# Fitting a minibinder to the surface of endonuclease NucS

A surface that mixes greasy side chains, exposed backbone and positive charge asks several things of a binder at once. The nonpolar patches need covering, while any polar group that loses its water needs a new partner. This site on endonuclease NucS from Frankia alni posed that problem, with leucines and aromatic rings on its strands and arginines and lysine in the adjoining loops.

The target sequence: MRLVIARCSVDYVGRLTAHLPSAVRLVLVKADGSVSIHADGRAYKPLNWMSPPCVIAEESGVWRVTNKAAEQLVITLEEILHDSSHELGVDPGLRKDGVEAHLQVLLADRPDAIAPGLTLIRREYETGIGPVDLLCRDSDGSTVAVEIKRKGEIDGVEQLTRYLVRLDADPALPHPVRGILAAQSITPQARLLAADRGLGCAVVDYDELRGLEPSIPTLF

The starting design, a helical minibinder of 81 residues: SDELRRAADRLLNELELYLDDYPVFMDLAADFFRAQGISGQDGVELFQIFKMFRHGVRDDGDIEANREEFFEDLREFLAER

Folding the sequences together gives this model.
């Protein structure tokens, strides 16, 4: 995340145009590539939000922000009051359903359901930008990071990619660390992106995995 | 107005077909703004309501819940103007 507090003027250019006169504002650049501009009001609502991914060109106190929809945000920074960058990592609150959480538990007990010969090293292995779902060992002795989703989409591939950059820098692990996206379904776009990055894909059946679970909880 | 709300409802039915074609989605929304005479910063803020609908549906797949949020935001947008 990059956080800029500046006296600025703003021009939105695209299918319509708008101008914000000079004022002190907060500009946020998030890890998903979105850009937002905030006044000190309007609760959670920004003055503008540029849909991710954005490209930012910075020249001589001017930011030109563009995205794939041909929107342009031109921010003229007249006086920078604050400019900092922070690694927030992956927020654990973005894990949105009990099916995904239960898949992680089931696959930790049966890592061979992801790929033959996998054994579990650890659940929730810390990378410095958040925990990867499973860290496994393959039959050849290599280390495999597994990201688990109910639905495997492009964002899951991007998340796994970011974890692997950190894991390949981890001196406690053998390198290179391989990656597998495990999900009940995987979109064609996610499969293509994973293949382009040398990442594996595994389709898992939640109902089959649940039927193989042998224990019934005996306590509250 | 009720006319704007009904026109927006019909537009959302069409926009649901283009959630993965962002340029077409934005073109359709912009045509609606031109037809309503909405421009400037009001247009930017109305665009945000449409962008949040698209983003929300792509994130959770719940069209009905995101429609409800859209019309809540649209109602607030209109009440301020």
């Amino acid at each position: 995340m990059r956080l800029v507090i500046a006296r600025c003027s703003v021009d939105y250019v695209g299918r319509l145009t708008a101008h914000l006169p000079s004022a002190v504002r907060l500009v946020l650049v998030k890890a998903d590539g979105s850009v937002s501009i905030h006044a000190d009001g309007r609760a959670y609502k920004p003055l503008n939000w540029m849909s991710p991914p954005c490209v930012i060109a910075e020249e001589s106190g001017v930011w030109r922000v563009t995205n794939k929809a041909a929107e342009q945000l031109v921010i003229t920074l007249e006086e920078i009051l604050h400019d900092s960058s922070h690694e927030l990592g992956v927020d654990p609150g973005l894990r949105k359903d009990g099916v995904e959480a239960h898949l992680q538990v089931l696959l930790a007990d049966r890592p061979d359901a992801i790929a033959p010969g996998l054994t579990l090293i650890r659940r929730e292995y810390e990378t410095g930008i958040g925990p990867v779902d499973l860290l496994c060992r393959d039959s050849d002795g290599s280390t495999v990071a597994v990201e688990i989703k109910r639905k495997g989409e492009i964002d899951g591939v991007e998340q796994l990619t970011r974890y692997l950059v950190r894991l390949d820098a981890d001196p406690a692990l053998p390198h290179p660390v391989r990656g597998i996206l495990a999900a009940q379904s995987i979109t064609p776009q996610a499969r293509l992106l994973a293949a382009d990055r040398g990442l594996g894909c595994a389709v898992v059946d939640y109902d089959e995995l649940r039927g193989l679970e042998p224990s019934i909880p005996t306590l509250f | 107005s009720d006319e704007l709300r009904r026109a927006a409802d019909r537009l959302l039915n069409e926009l649901e077909l283009y959630l993965d074609d962002y340029p077409v989605f934005m073109d359709l929304a912009a045509d609606f703004f031109r037809a309503q005479g909405i421009s400037g910063q009001d247009g930017v803020e109305l665009f945000q309501i449409f962008k949040m609908f698209r983003h929300g549906v792509r994130d959770d797949g719940d069209i009905e819940a995101n429609r409800e949020e859209f019309f809540e935001d649209l109602r607030e947008f209109l009440a301020e103007r």

No experiment stands behind these structures or outcomes; all are computed predictions. Each variant was made from the best design up to that point, called the baseline, and compared with it.

## 1. M26D

Binder Met26, on helix 2, lay against the target's Arg15 and Glu71. With aspartate in its place, predicted target engagement was comparable to the baseline, and the edit was set aside.

Asp26 kept the Arg15 contact but lost Glu71, and the binder shifted. An acid near both a positive and a negative residue may have gained little on balance.

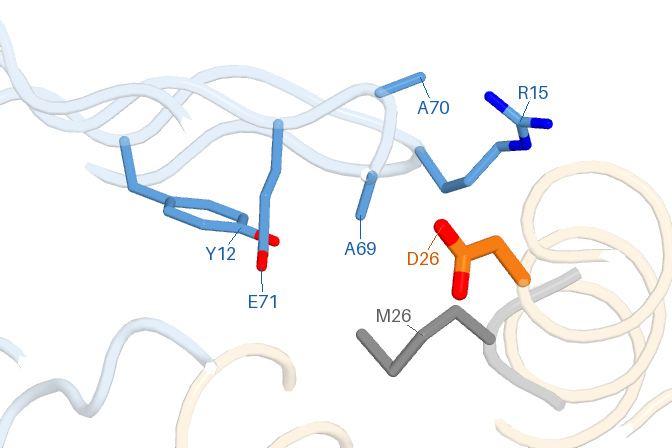
M26D beside target Arg15 and Glu71, with the old side chain in gray, the new one in orange and target residues in blue. Dashes in these pictures mark polar contacts in a single prediction; the discussion ignores those that don't recur across predictions.

## 2. Q41L

Binder Gln41, on helix 3, touched target Leu20 and hydrogen-bonded to the backbone of target Leu47. Engineered into the baseline, Q41L was predicted to loosen binding severely, and it was dropped.

The variant could not be placed reliably on the target, so its contacts were unknown. Leucine's side chain cannot form a hydrogen bond, which suggests that the link to the backbone had been an important anchor.

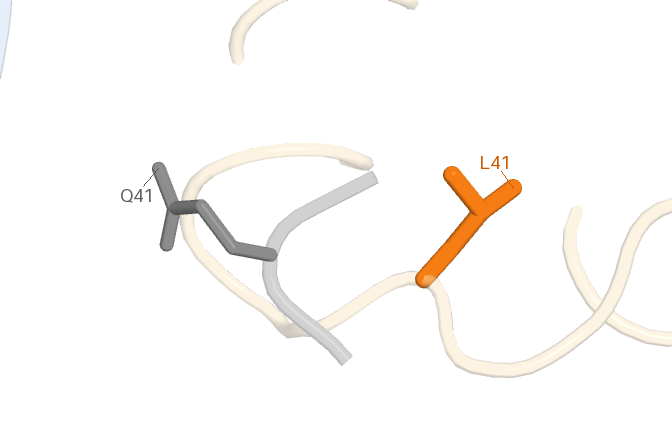
Q41L, with the old binder laid onto the new pose.

## 3. Y22E/Q48T

On helix 2, binder Tyr22 touched target Ser51 and Ala69 and hydrogen-bonded to the serine. On helix 3, Gln48 bonded to the backbone of target Pro46 and Leu47 while resting against Pro46, Asn48 and Trp49. As a result of the two edits, predicted affinity was gained, and this variant became the baseline.

Glu22 kept the Ser51 bond and the Ala69 contact, while the shorter Thr48 bonded to the backbone of Trp49. Binder Glu45 and Met52 newly reached target Leu47 and Pro46, respectively. A smaller residue may have let helix 3 settle more comfortably, but neither edit was tested alone.

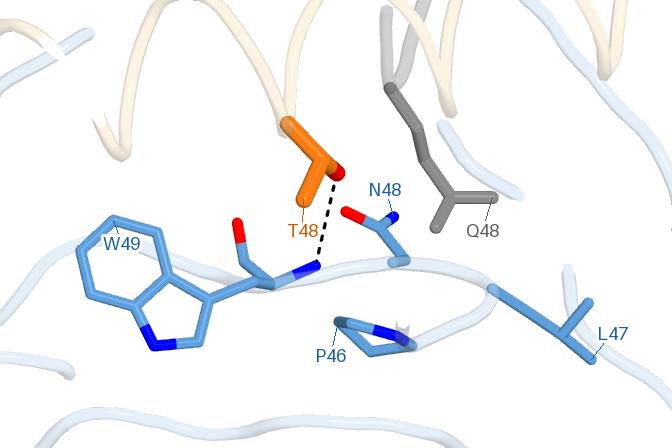
Q48T beside target Pro46, Leu47, Asn48 and Trp49.

## 4. T48N

Binder Thr48, bonded to the backbone of target Trp49, was changed to asparagine. The variant's computed affinity stayed about level with the baseline, so threonine remained.

The asparagine bonded to the backbone of target Pro46, Leu47 and Trp49. However, the pose moved, and binder Glu80 lost its salt bridge with target Arg42. Extra hydrogen bonds need not pay, since each polar group must first give up bonds to water.

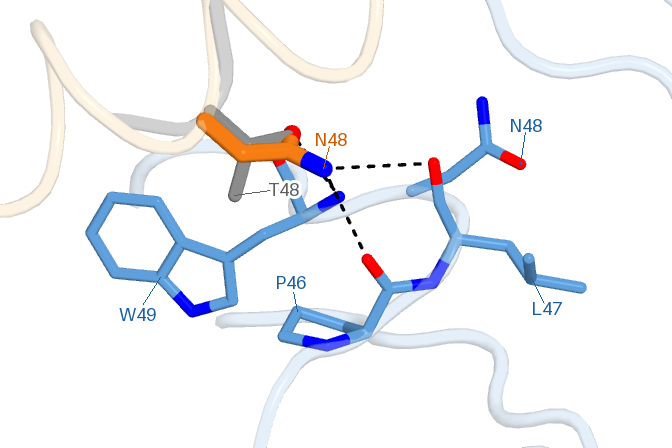
T48N alongside the target stretch from Pro46 to Trp49.

## 5. T48N/D59Q/D62F

The same replacement of binder Thr48 was combined with edits at Asp59 on helix 3 and Asp62 in the following loop, neither of which had a consistent target partner in the baseline. This interface was predicted to bind worse, and none of the edits was kept.

The asparagine repeated its backbone bonds, Gln59 grazed target Glu153 and Asp155, and Phe62 found no lasting contact. In the shifted pose, binder Met26 lost target Glu71. Since T48N alone had been neutral, the cost probably came from the other edits or from the combination.

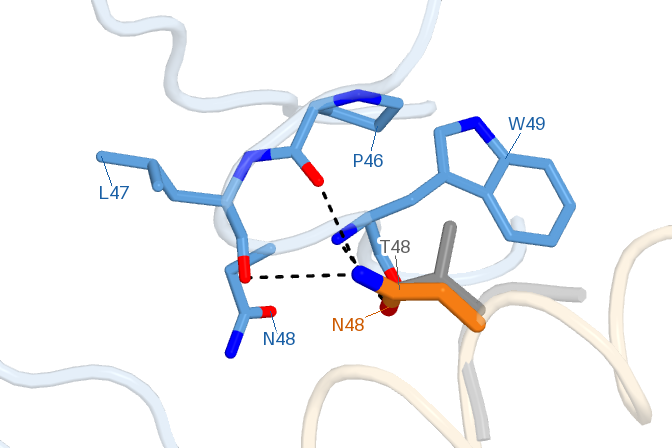
The T48N edit of this variant, with target Pro46, Leu47, Asn48 and Trp49.

## 6. V44Y

Binder Val44, on helix 3, nestled against target Tyr12 and Asn48. With tyrosine there, modelled target engagement was greatly reduced, and valine stayed.

The ring kept both neighbours and also reached target Leu16 and Ala18. But the binder moved, and its Pro23 and Phe47 lost their contacts with target Arg15. The likely reason was size: a bulky residue can touch more of the target while displacing the rest of the interface.

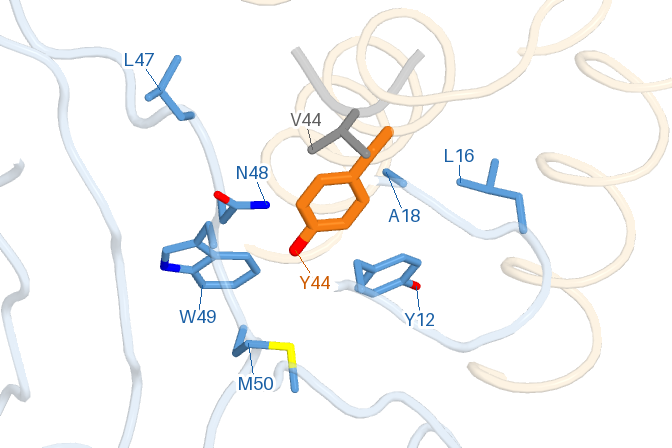
V44Y among target Tyr12, Leu16, Ala18 and Asn48.

## 7. I63T/E76A

On helix 4, binder Ile63 had no regular target contact, whereas Glu76 formed a salt bridge with target Lys45. Built into the baseline, the pair of edits was predicted to preserve binding, and it was not carried forward.

Thr63 found no partner and Ala76 only brushed Lys45, which also lost its bridge to binder Asp73. New contacts appeared elsewhere, including binder Thr48 against target Trp49. Either the Lys45 bridges were worth little or those gains offset them.

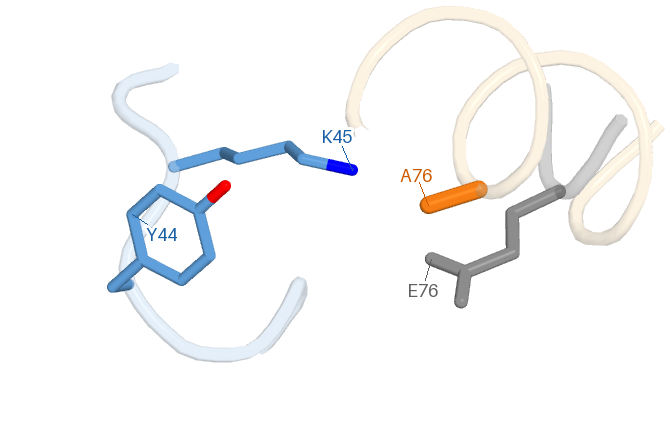
E76A near target Tyr44 and Lys45.

## 8. R34W

Binder Arg34, on helix 2, hydrogen-bonded to the backbone of target Arg15. With the change to tryptophan, predicted affinity was lost, so arginine was retained.

Trp34 made only glancing contact with Arg15, and the pose shifted, separating binder Met26 from target Glu71 and binder Glu45 from target Leu47. A rigid ring probably could not reach the backbone as the long, flexible arginine had.

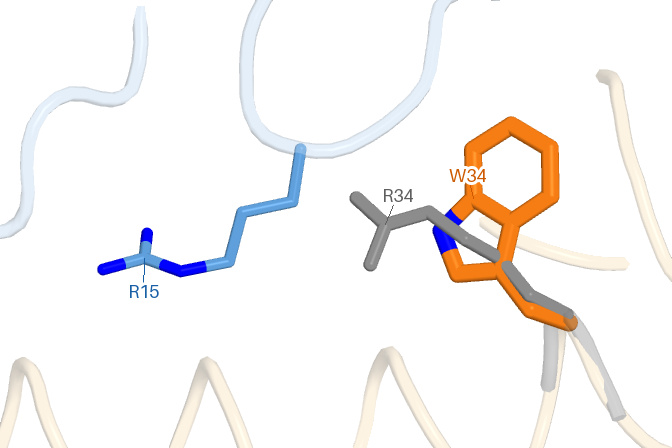
R34W beside target Arg15, with the old binder laid onto the new pose.

## 9. H55Y/D59Q/D60T

Toward the end of helix 3, binder His55 leaned on target Trp49 and Pro52, Asp59 had no settled partner, and Asp60 skimmed target Arg150. The variant's expected affinity stayed roughly level, leaving the baseline unchanged.

Tyr55 kept the histidine's contacts and added a hydrogen bond to target Asp32. Gln59 met target Asp97, and Thr60 formed a backbone-to-backbone bond with target Lys96. Meanwhile binder Pro23 lost its bond to target Arg15, so gains in one region may have been cancelled in another.

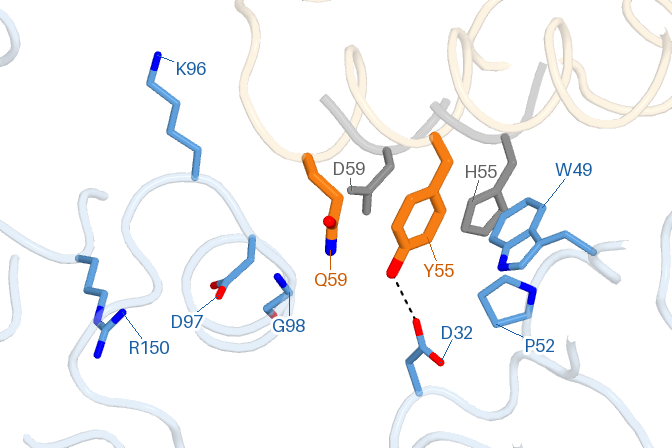
H55Y and D59Q with target Asp32, Trp49, Pro52, Lys96 and Asp97.

## 10. E22Q/E45Q/F77Q

Binder Glu22 bonded to target Ser51 and touched Ala69. Glu45, on helix 3, formed a salt bridge with target Arg42 and touched Leu47, while Phe77 on helix 4 had no stable target contact. With glutamine at all three positions, the interface was predicted to bind no differently, and the baseline stood.

Gln22 lost the Ser51 bond. Gln45 still lay against Arg42 and Leu47, and Gln77 gained a hydrogen bond to Arg42. Neutral polar contacts may therefore have stood in for the salt bridge.

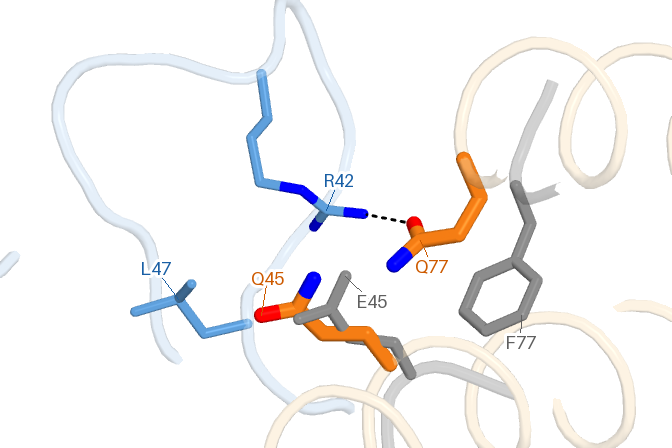
E45Q and F77Q with target Arg42 and Leu47.

## 11. D59Q

Binder Asp59, without a consistent target partner in the baseline, was now edited alone. Predicted target engagement improved slightly, and this variant became the baseline.

Gln59 had no lasting contact either. The pose shifted, however, and binder Arg58 no longer sat near target Lys151, so relief of charge repulsion may explain the small gain. The result also suggested that variant 5 had suffered from D62F or from its particular combination of edits.

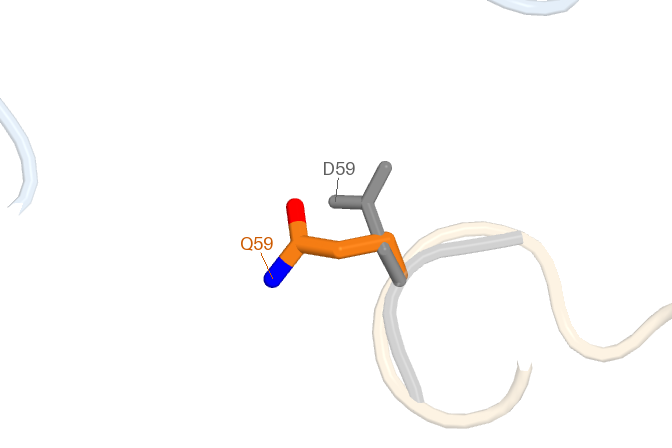
D59Q, with the old binder superimposed on the new pose.

## 12. R75F

Binder Arg75, on helix 4, made no regular contact with the target. Introduced into the baseline, phenylalanine preserved modelled binding and was not adopted.

Phe75 likewise found no partner. Some contacts changed elsewhere, but the position probably lay too far outside the interface to matter much.

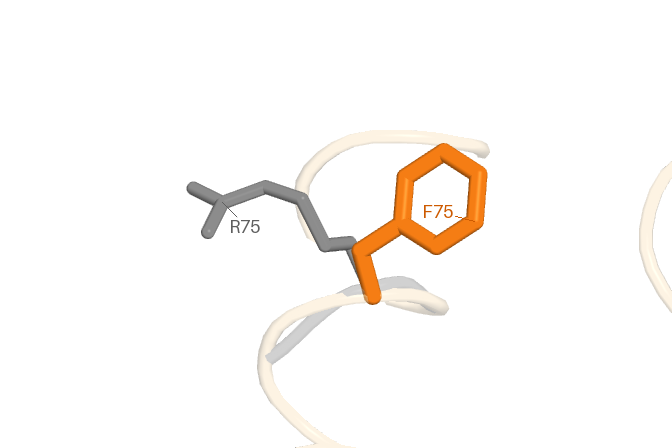
R75F, with the old binder laid onto the new pose.

## 13. S1Y/E22M/E45W

Binder Ser1, at the chain's tip, had no steady partner. Glu22 contacted target Ser51 and Ala69, and Glu45 paired with target Arg42. As a result of these edits, a great deal of predicted affinity was lost, and all were discarded.

Tyr1 remained unengaged, and Met22 kept only Ala69. Trp45 lay against target Arg42 and Leu47 and bonded to the latter's backbone, but the salt bridge was gone. Nearby, binder Thr48 lost its bond to target Trp49, and Met52 lost target Pro46 and Trp49. Variant 10 had tolerated the removal of both glutamates, so tryptophan's bulk was a plausible cause, though it was never isolated.

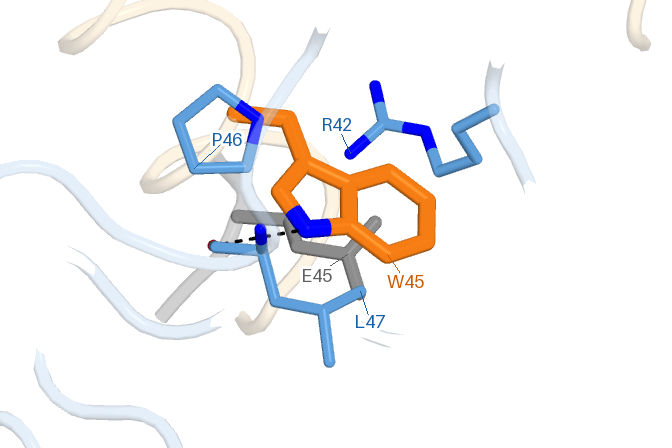
E45W beside target Arg42, Pro46 and Leu47.

## 14. M26L/F33I/E72R

On helix 2, binder Met26 touched target Arg15 and Glu71, and Phe33 rested on target Leu16. Glu72, on helix 4, had no consistent contact. The variant's predicted affinity rose above the baseline, and all three edits were carried forward.

Leu26 stayed on Arg15, Ile33 stayed on Leu16, and Arg72 just grazed target Tyr44. In the adjusted pose, binder Ala30 reached target Leu16, Val44 reached target Ala18, and Arg34 again showed its bond to the Arg15 backbone. Losses included the bond from binder Thr48 to target Trp49. Compact aliphatic side chains may have seated helix 2 better, although the credit belongs to the set.

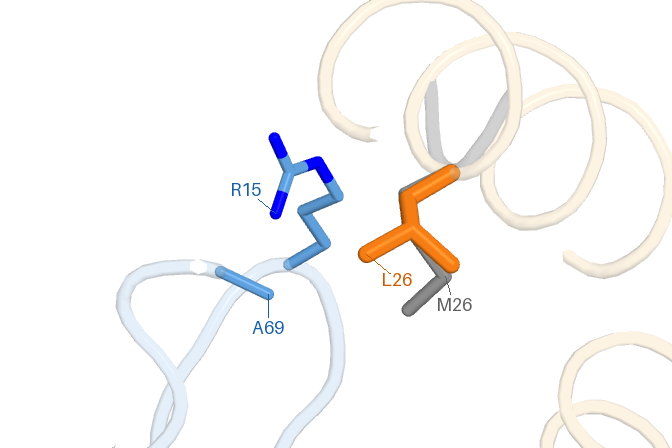
M26L near target Arg15 and Ala69, with the old binder laid onto the new pose.

## 15. D20G

Binder Asp20, in the loop before helix 2, had no lasting target contact. With glycine there, the interface was expected to bind no differently, and the edit was left out.

Gly20 was equally uninvolved, although binder Ile63 picked up a contact with target Leu212. The side chain at this loop position apparently contributed little.

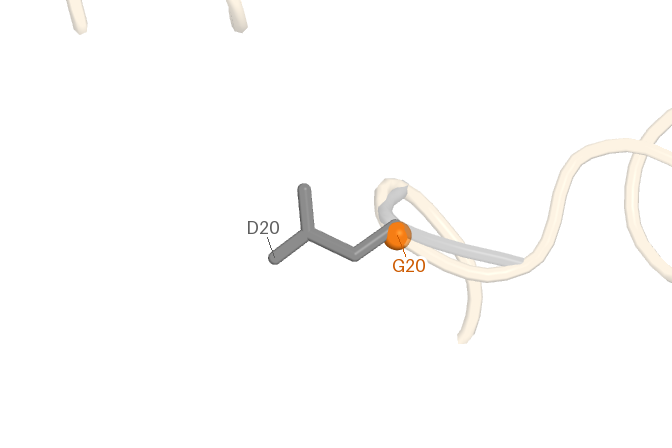
D20G, with the old binder superimposed on the new pose.

## What this target wants from a binder

The best design was variant 14, which carried Y22E/M26L/F33I/Q48T/D59Q/E72R. It was predicted to bind far better than the start, with a confidently modelled interface.

Its sequence: SDELRRAADRLLNELELYLDDEPVFLDLAADFIRAQGISGQDGVELFTIFKMFRHGVRQDGDIEANREEFFRDLREFLAER

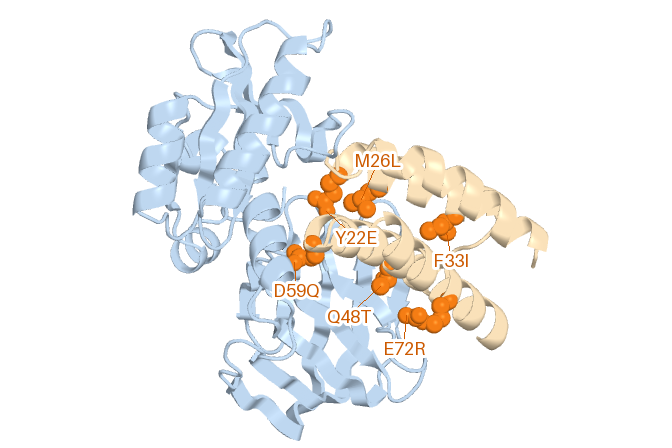
The whole final complex, with the target in pale blue, the binder in pale orange and side chains that differ from the start as orange spheres.

On binder helix 3, the predictions favored glutamine at position 41, bonded to the backbone of target Leu47, and a small nonpolar residue at 44, fitted against target Tyr12, Ala18 and Asn48. Modest polar side chains suited 45 and 48: glutamate (or glutamine, in one combination) facing target Arg42, and threonine or asparagine at 48. Binder Lys51, which linked target Asn48, Trp49 and Glu71, was never edited, so its importance remained untested.

On helix 2, they favored a close fit around target Arg15 and Leu16, with arginine at 34 reaching the backbone and the unedited Asp27 supplying a salt bridge. Leucine at 26, isoleucine at 33 and glutamate at 22 were favored as parts of combined edits.

The predictions argued against leucine at 41, large aromatic rings at 34 and 44, and probably tryptophan at 45, while the edits tried on helix 4 were tolerated. Overall, they favored keeping the backbone anchors at 34 and 41 and matching side chains to the available space over simply adding contacts.